Scientist: How does a nanobody grip a face of β-strands where greasy side chains lie among acidic ones? That is the problem on this bacterial pleckstrin homology domain-containing protein from Veillonella. Numbering runs sequentially along each chain.

Target: MLNYVESGTKKELYSHVLFDEAICFEFNAPRDVLVVTDKKIIAIDVQGLTGKKKEVLVIPFSKITAFSTETAGTFDFDLEVKIWASGIGLVEFTFLKGVKNFTELTKHLAKHIV

Starting nanobody: QVQLVESGGGLVQAGGSLRLSCAASGIISRAYEAAWYRQDPGKQRALVARIGVLGSTEYDDSVKGRFTISRDNAKNTVHLQMNSLKPEDTAVYYCNAGIFMQPPDYWGQGTQVTVSS

Computed backbone of the complex, before any changes:
């Protein structure tokens, strides 16, 4: 489950795909990193028995065909963002209940996915 | 529910070929990575080949140049083309899939590959 962290917390995992852009949000789970910039989504899924294999998925906002968020008022255990991107299919992000900045993330996605 | 079902295993002579298939039901156009693992008796499963969400591949050194992993997203199937088979390739082979950034991996039941000299 993703939780809010200070931007740049795991920057060593994604600095190689940052170019002329601001880091707006970072969320981490034990083996996952989600970074949202002013241009794109960077999602990192750390896999394998040793945790040494990772896949870095970069989704420019311009390649997102649709997104959805759960903004339920009270309380669900989990919050979810779904992204549909050309050539990739559905990508799902699951957040801890009450995660910090979920509403601001939703606003950011709505602003940039046009 | 995601289910993985392997097929294509069997007995083959050394130098021969087999094509393993993994039918993935319930993935429903979701981004996923997939892999083939092998298991020898009394040992843990070991990675043979992996294919990522965007199609990048990784192979165990012992199979590079002989095995090819591929995926047909339209049919939700994953394949392992096994060429130039050797007796040491004899094992139970398992299909594995993980939906991108979602915790549980899924496993098939396994298919036996036996390579005779």
């Amino acid at each position: 489950m993703l939780n809010y962290v200070e931007s740049g917390t795991k920057k060593e995992l994604y600095s190689h795909v940052l170019f002329d852009e601001a880091i707006c949000f970072e969320f981490n789970a034990p083996r996952d990193v989600l970074v949202v910039t002013d241009k794109k989504i960077i999602a990192i899924d750390v896999q394998g028995l040793t945790g040494k294999k990772k896949e870095v998925l970069v989704i420019p906002f311009s390649k997102i065909t649709a997104f959805s968020t759960e903004t339920a008022g009270t309380f669900d255990f989990d919050l979810e963002v779904k992204i549909w991107a050309s050539g990739i299919g559905l990508v799902e992000f699951t957040f801890l209940k009450g995660v910090k900045n979920f509403t601001e993330l939703t606003k950011h996605l709505a602003k940039h996915i046009v | 529910q995601v289910q993985l079902v392997e097929s294509g295993g069997g007995l083959v002579q050394a130098g021969g070929s087999l094509r393993l298939s993994c039918a993935a039901s319930g993935i429903i156009s979701r981004a996923y990575e997939a892999a083939w693992y092998r298991q020898d008796p009394g040992k843990q499963r070991a990675l043979v080949a992996r294919i990522g969400v965007l199609g990048s591949t990784e192979y165990d050194d012992s199979v590079k140049g002989r095995f090819t992993i591929s995926r047909d997203n339209a049919k939700n199937t994953v394949h392992l083309q096994m060429n130039s088979l050797k007796p040491e390739d004899t094992a139970v082979y398992y299909c594995n899939a993980g939906i991108f950034m979602q915790p549980p991996d899924y496993w098939g039941q396994g298919t036996q590959v036996t390579v005779s000299s």

Colleague: The structures and outcomes here all come from computation, with nothing measured.

Scientist: The binder's Glu33, in CDR1, hydrogen-bonds to target Gln47 and lies near target Asp45 and Glu55. Would you expect changing glutamate 33 to tyrosine to destabilise the complex?

Colleague: No, the complex is likely stabilised, by a large margin. Tyr33 rests against Gln47, which now hydrogen-bonds to binder Arg50. Removing a negative charge beside two acids probably relieves repulsion. This mutant becomes the current lead.

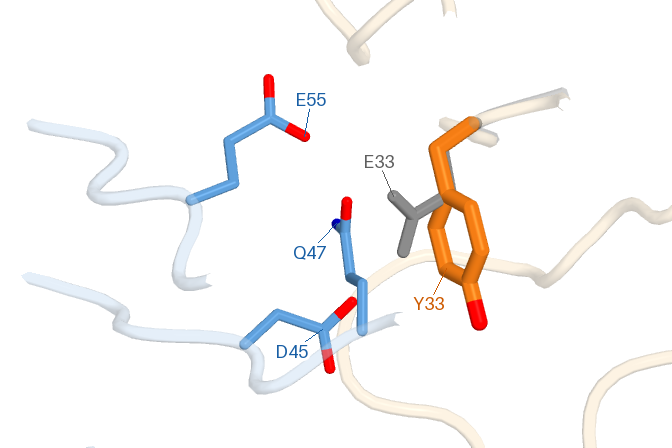
Glutamate 33 to tyrosine near target Asp45, Gln47 and Glu55, with the old side chain gray, the new orange and target residues blue. Here and below, any dashes link polar atoms that lie close in one sampled model; a bond that most other predictions lack is treated as absent in the text.

Scientist: In CDR3, neither Gly98 nor Asp105 touches the target steadily. Does changing glycine 98 to lysine, with aspartate 105 to glutamate, sacrifice binding strength?

Colleague: Yes, predicted strength drops. Lys98 forms a salt bridge with target Asp45, and Glu105 finds no lasting partner. The contacts don't explain the loss.

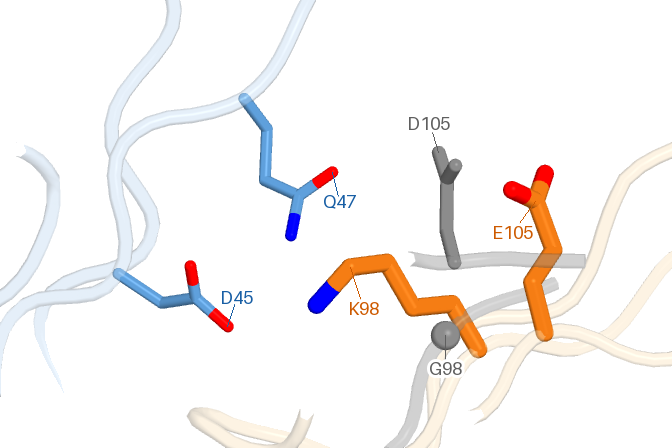
Glycine 98 to lysine and aspartate 105 to glutamate, with target Asp45 and Gln47.

Scientist: True or false: aspartate 105 to glutamate alone would boost affinity.

Colleague: False; predicted affinity stays about level, although Glu105 reaches the backbone of target Gly48 with a hydrogen bond. That points to Lys98 as the earlier liability, perhaps because the loop needs glycine's flexibility. The current lead stands.

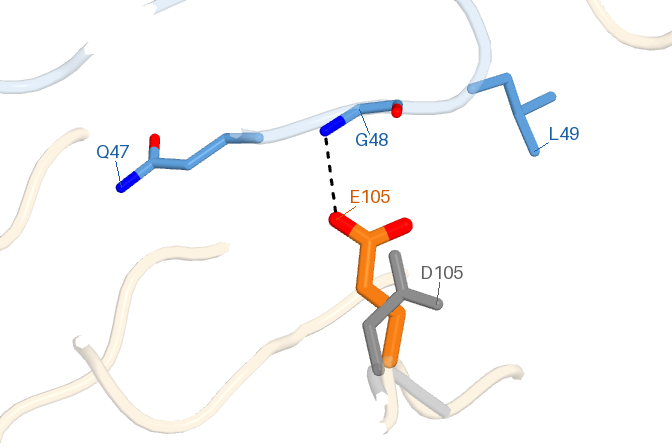
Aspartate 105 to glutamate beside target Gln47, Gly48 and Leu49.

Scientist: Arg50 in CDR2 bonds to target Gln47, while Phe100 in CDR3 covers target Ala43, Asp45, Glu55, Leu57 and Val91. In the model, do arginine 50 to threonine and phenylalanine 100 to leucine tighten or loosen the complex?

Colleague: They loosen the modelled complex. Thr50 hydrogen-bonds to target Lys53 instead, and Leu100 keeps only Asp45 and Val91. Either shorter side chain could be responsible.

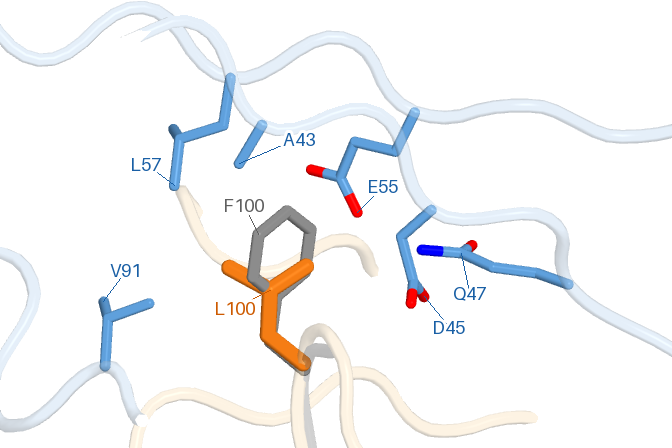
Phenylalanine 100 to leucine among target Ala43, Asp45, Glu55, Leu57 and Val91.

Scientist: In CDR2, Gly52 grazes target Glu55, while Gly55, like Asp105, has no steady contact. Is combining glycine 52 to proline, glycine 55 to aspartate and aspartate 105 to glutamate deleterious?

Colleague: No, it is predicted to be advantageous, and all three join the current lead. Pro52 and Asp55 lean on target Glu55, and binder residues 54 and 55 gain backbone hydrogen bonds to it, despite Asp55's like charge. Glu105 bonds to and sits against target Gly48. Replacing two glycines may steady CDR2, though no substitution can take sole credit.

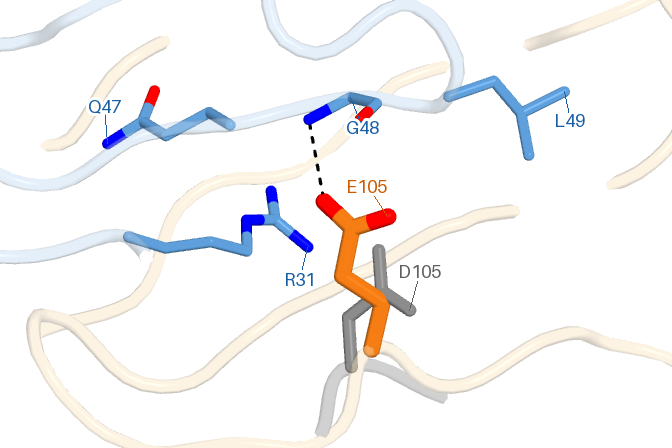
Aspartate 105 to glutamate near target Arg31, Gln47, Gly48 and Leu49.

Scientist: Phe100 still spans the target patch around Leu57 and Val91. Would you expect phenylalanine 100 to glycine to destabilise the complex?

Colleague: Yes, it is likely destabilised severely, and the model cannot place the binder reliably. Losing the whole side chain presumably leaves that hydrophobic patch uncovered.

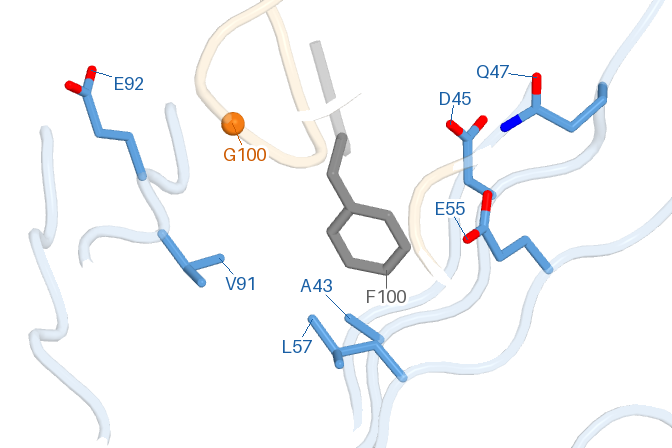
Phenylalanine 100 to glycine, with target Ala43, Asp45, Glu55, Leu57 and Val91.

Scientist: In CDR1, Ile28 has no steady contact, and Ser29 pairs backbone to backbone with target Leu90. Do isoleucine 28 to glutamate and serine 29 to glycine sacrifice strength?

Colleague: No, predicted strength improves, and both enter the current lead. Gly29 keeps the backbone bond, Glu28 stays clear of the target, and binder Trp107 loses touch with target Leu49. None of that accounts for the gain; glycine may simply suit the loop's shape.

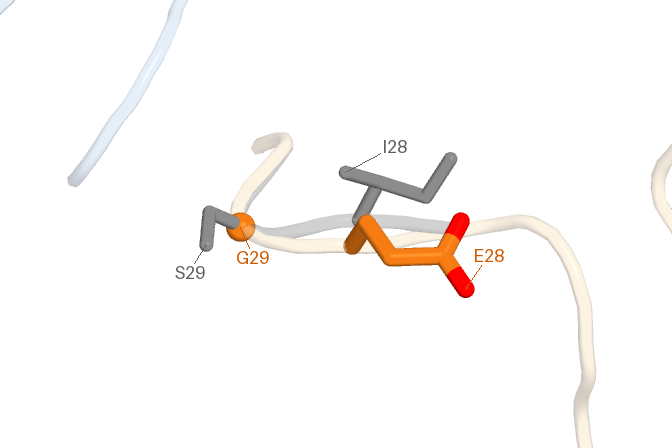
Isoleucine 28 to glutamate and serine 29 to glycine, with no target residue close enough to draw.

Scientist: Gly29 bonds to target Leu90, Tyr33 meets target Gln47, and CDR3's Gln102 hydrogen-bonds to target Thr94 and the Glu92 backbone. True or false: glycine 29 to serine, tyrosine 33 to arginine and glutamine 102 to arginine would boost affinity.

Colleague: False; predicted affinity falls sharply. Ser29 keeps its bond, and salt bridges link Arg33 to target Asp45 and Arg102 to target Glu80 and Glu92. However, the Glu92 backbone bond disappears. The new ion pairs may not repay that loss and the cost of shedding water.

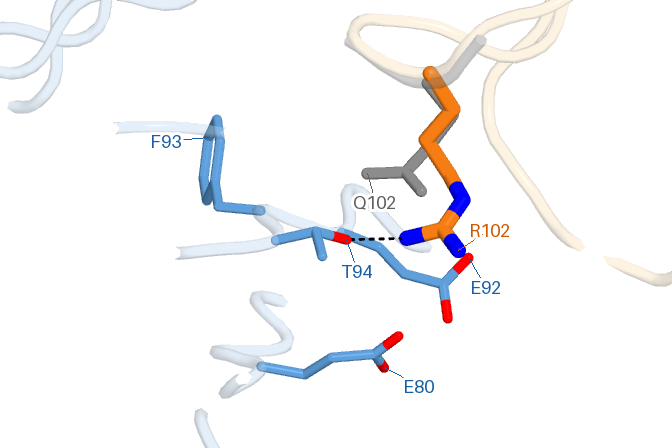
Glutamine 102 to arginine near target Glu80, Glu92, Phe93 and Thr94.

Scientist: CDR2's Leu54 touches target Leu57 and Ile88, and CDR3's Met101 lies against target Asp32, Ala43, Asp45 and Phe93. Do leucine 54 to arginine and methionine 101 to isoleucine, plus glycine 29 to serine, tighten or loosen things?

Colleague: They loosen the modelled complex greatly. Ser29 and Arg54 preserve the old contacts, but Arg54 brings charge to a greasy spot. Branched Ile101 no longer packs against Ala43 or Asp45. Any of the three might contribute.

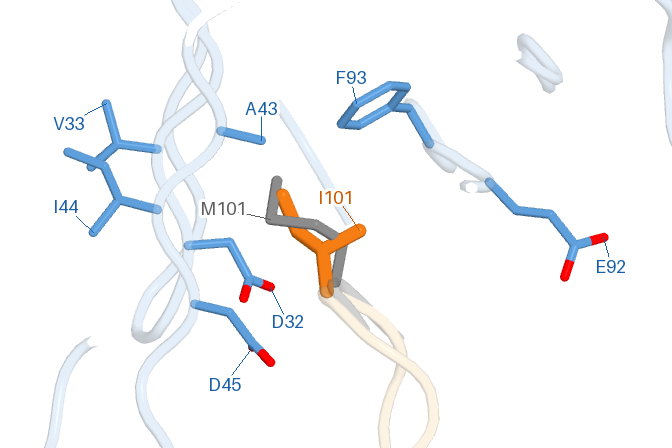
Methionine 101 to isoleucine among target Asp32, Ala43, Asp45 and Phe93.

Scientist: Pro52 and Val53 rest on target Glu55, with Leu54 next along. Are proline 52 to phenylalanine, valine 53 to tryptophan and leucine 54 to phenylalanine together deleterious?

Colleague: Yes, the prediction is strongly unfavorable, with no trustworthy arrangement of the complex. Three consecutive aromatics may overcrowd a loop lying so close to the target.

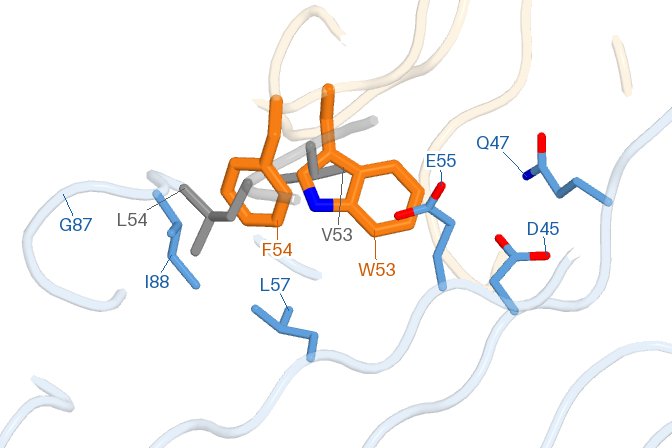
Valine 53 to tryptophan and leucine 54 to phenylalanine near target Glu55, Leu57 and Ile88.

Scientist: Arg50 contacts target Gln47 and Lys53, and Pro52 contacts target Glu55. Would you expect arginine 50 to lysine, proline 52 to alanine and glycine 29 to serine to destabilise the complex?

Colleague: Yes, it is likely destabilised. Lys50 keeps the Gln47 bond but leaves Lys53, Ala52 only brushes Glu55, and Ser29 still bonds to target Leu90. Thinner packing could matter, but serine also undoes part of an earlier favorable pair.

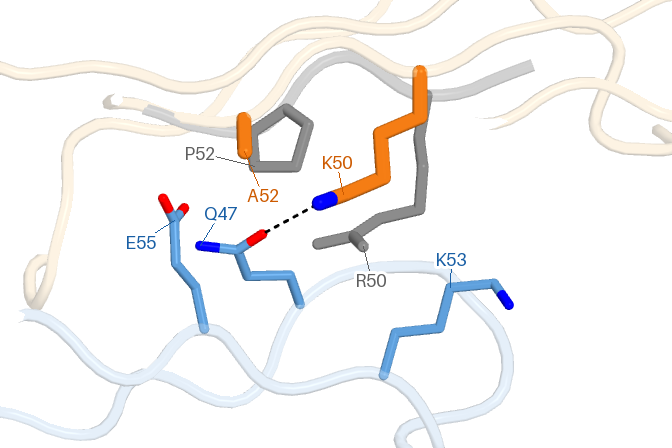
Arginine 50 to lysine and proline 52 to alanine, with target Gln47, Lys53 and Glu55.

Scientist: Met101 sits between target Ala43 and Phe93, while Glu105 now pairs with target Arg31 and bonds to Gly48. Do methionine 101 to asparagine and glutamate 105 to tryptophan sacrifice strength?

Colleague: Yes, much of the predicted strength goes. Asn101 adds hydrogen bonds to target Asp32 and the Ile44 backbone but loses Ala43. Trp105 lies on target Arg31, Val46 and Gly48, without the salt bridge or hydrogen bond. Trading polar and nonpolar roles apparently suits at least one site poorly.

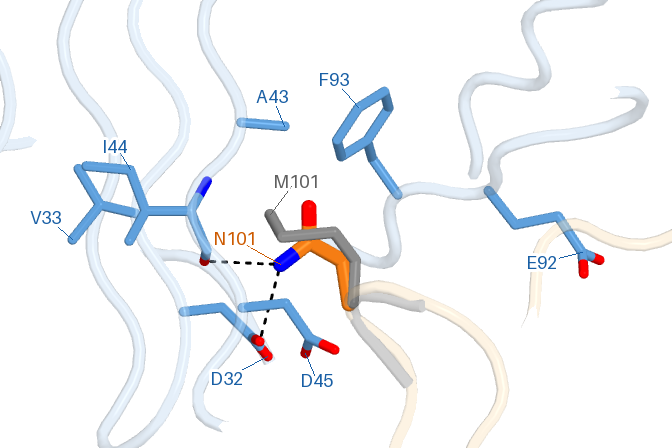
Methionine 101 to asparagine among target Asp32, Ala43, Ile44 and Phe93.

Scientist: Phe100 touches target Ala43, Asp45, Glu55, Leu57 and Val91. True or false: phenylalanine 100 to leucine alone would boost affinity.

Colleague: False; computed affinity stays about level, so the current lead keeps phenylalanine. Leu100 retains Asp45, Leu57 and Val91, and binder Val53 also reaches Leu57. Hydrophobic bulk seems sufficient without a ring. That casts suspicion on Thr50 in the earlier pairing, although the background differs.

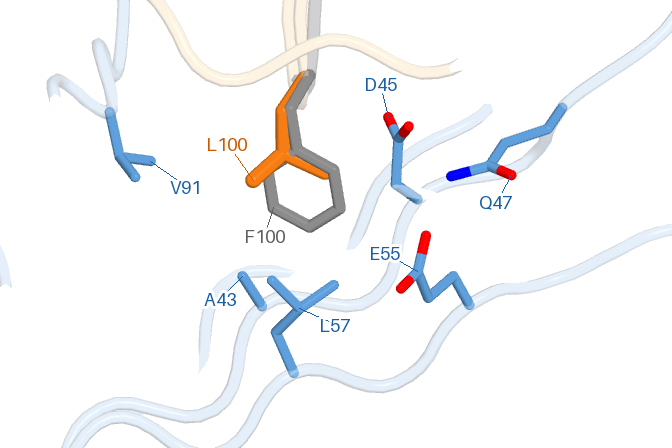
Phenylalanine 100 to leucine beside target Ala43, Asp45, Leu57 and Val91.

Scientist: Leu54 meets target Leu57 and Ile88, Met101 reaches target Ala43, and Glu105 holds target Arg31. Do leucine 54 to isoleucine, methionine 101 to alanine and glutamate 105 to aspartate tighten or loosen the complex?

Colleague: They loosen it in the model. Ile54 loses Leu57, Ala101 packs only against target Phe93, and Asp105 gives up the salt bridge and scarcely meets target Gly48. Reduced reach is a plausible shared cause.

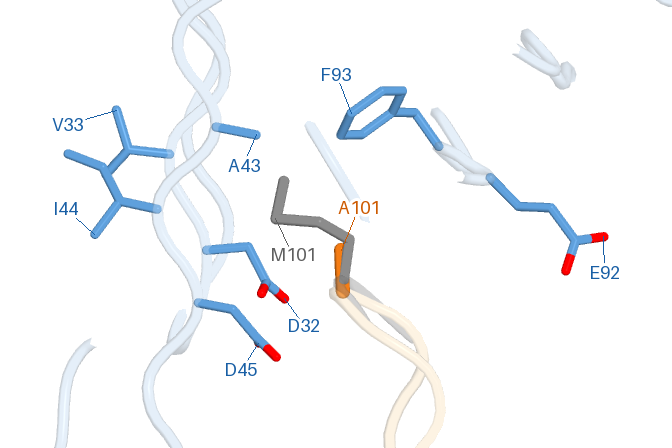
Methionine 101 to alanine among target Asp32, Ala43, Asp45 and Phe93.

Scientist: Binder Asp55 bonds through its backbone to target Glu55, Met101 lies by target Asp32 and Asp45, and Gln102 bonds to target Glu92 and Thr94. Is combining aspartate 55 to histidine, methionine 101 to glutamate and glutamine 102 to isoleucine deleterious?

Colleague: Yes, heavily so in the prediction, which settles on no dependable binding geometry. Glu101 would probably face repulsion from both aspartates, and isoleucine's side chain cannot hydrogen-bond, but the effects aren't separable.

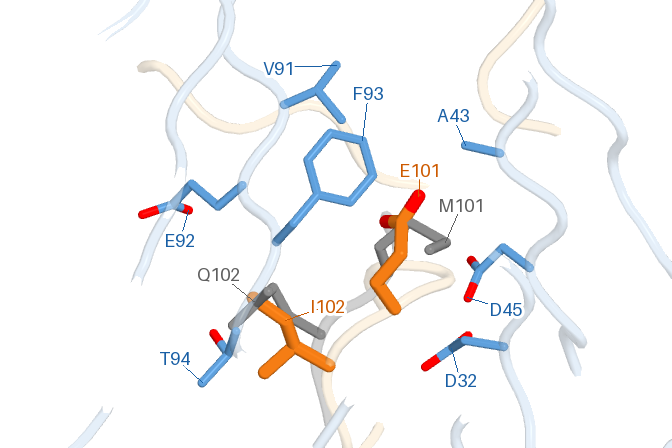
Methionine 101 to glutamate and glutamine 102 to isoleucine, laid onto the earlier design's pose near target Asp32, Asp45, Glu92 and Thr94.

Scientist: Gly29 bonds to target Leu90, and Pro52 and Val53 press on target Glu55. Would you expect glycine 29 to aspartate, proline 52 to glycine and valine 53 to isoleucine to destabilise the complex?

Colleague: No, stability likely stays about the same. Asp29 keeps the backbone bond, Gly52 hardly reaches Glu55, and Ile53 adds target Leu57, while binder Leu54 loses Leu57 and its Glu55 bond. Gains and losses may cancel, and the current lead stands.

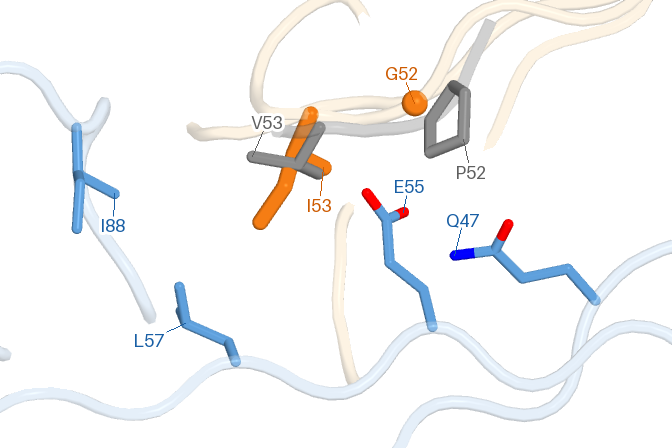
Proline 52 to glycine and valine 53 to isoleucine near target Gln47, Glu55, Leu57 and Ile88.

Scientist: Which design is best overall?

Colleague: The current lead, carrying Glu28, Gly29, Tyr33, Pro52, Asp55 and Glu105. Its modelled interface is confident, and it is predicted to bind far better than the starting nanobody.

Final nanobody: QVQLVESGGGLVQAGGSLRLSCAASGIEGRAYYAAWYRQDPGKQRALVARIPVLDSTEYDDSVKGRFTISRDNAKNTVHLQMNSLKPEDTAVYYCNAGIFMQPPEYWGQGTQVTVSS

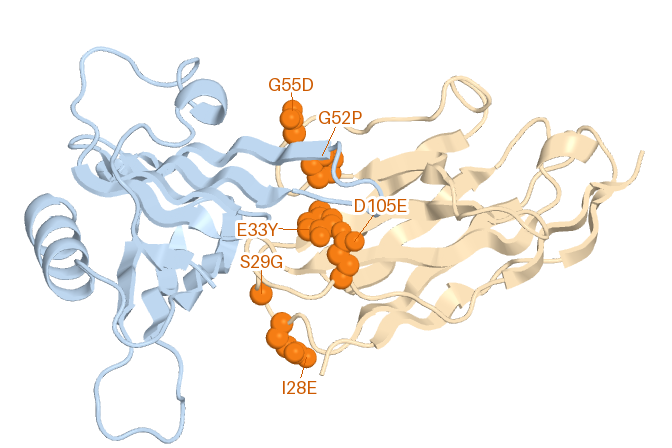
The whole final complex, target pale blue and binder pale orange, with side chains that differ from the start as orange spheres.

Scientist: So what does this target want from a binder?

Colleague: The predictions favor a hydrophobic centre: phenylalanine or leucine at binder position 100 over target Leu57 and Val91, flexible Met101 between target Ala43 and Phe93, and Leu54 by target Ile88. Around it, they favor neutral Tyr33 near the acids and backbone bonds from CDR1 to target Leu90 and from CDR2 to target Glu55. Polar links complete the interface, from Arg50 to target Gln47, Gln102 to target Glu92 and Thr94, and Glu105 to target Arg31 and Gly48, though support for these and for positions 54 and 101 comes from combined substitutions.

The predictions argue against emptying position 100, crowding CDR2 with aromatics, or placing an acid at position 33 and probably 101. They also discourage adding positive charge just because the target is acidic: the mutants with new salt bridges from positions 98, or 33 and 102, are predicted to bind worse.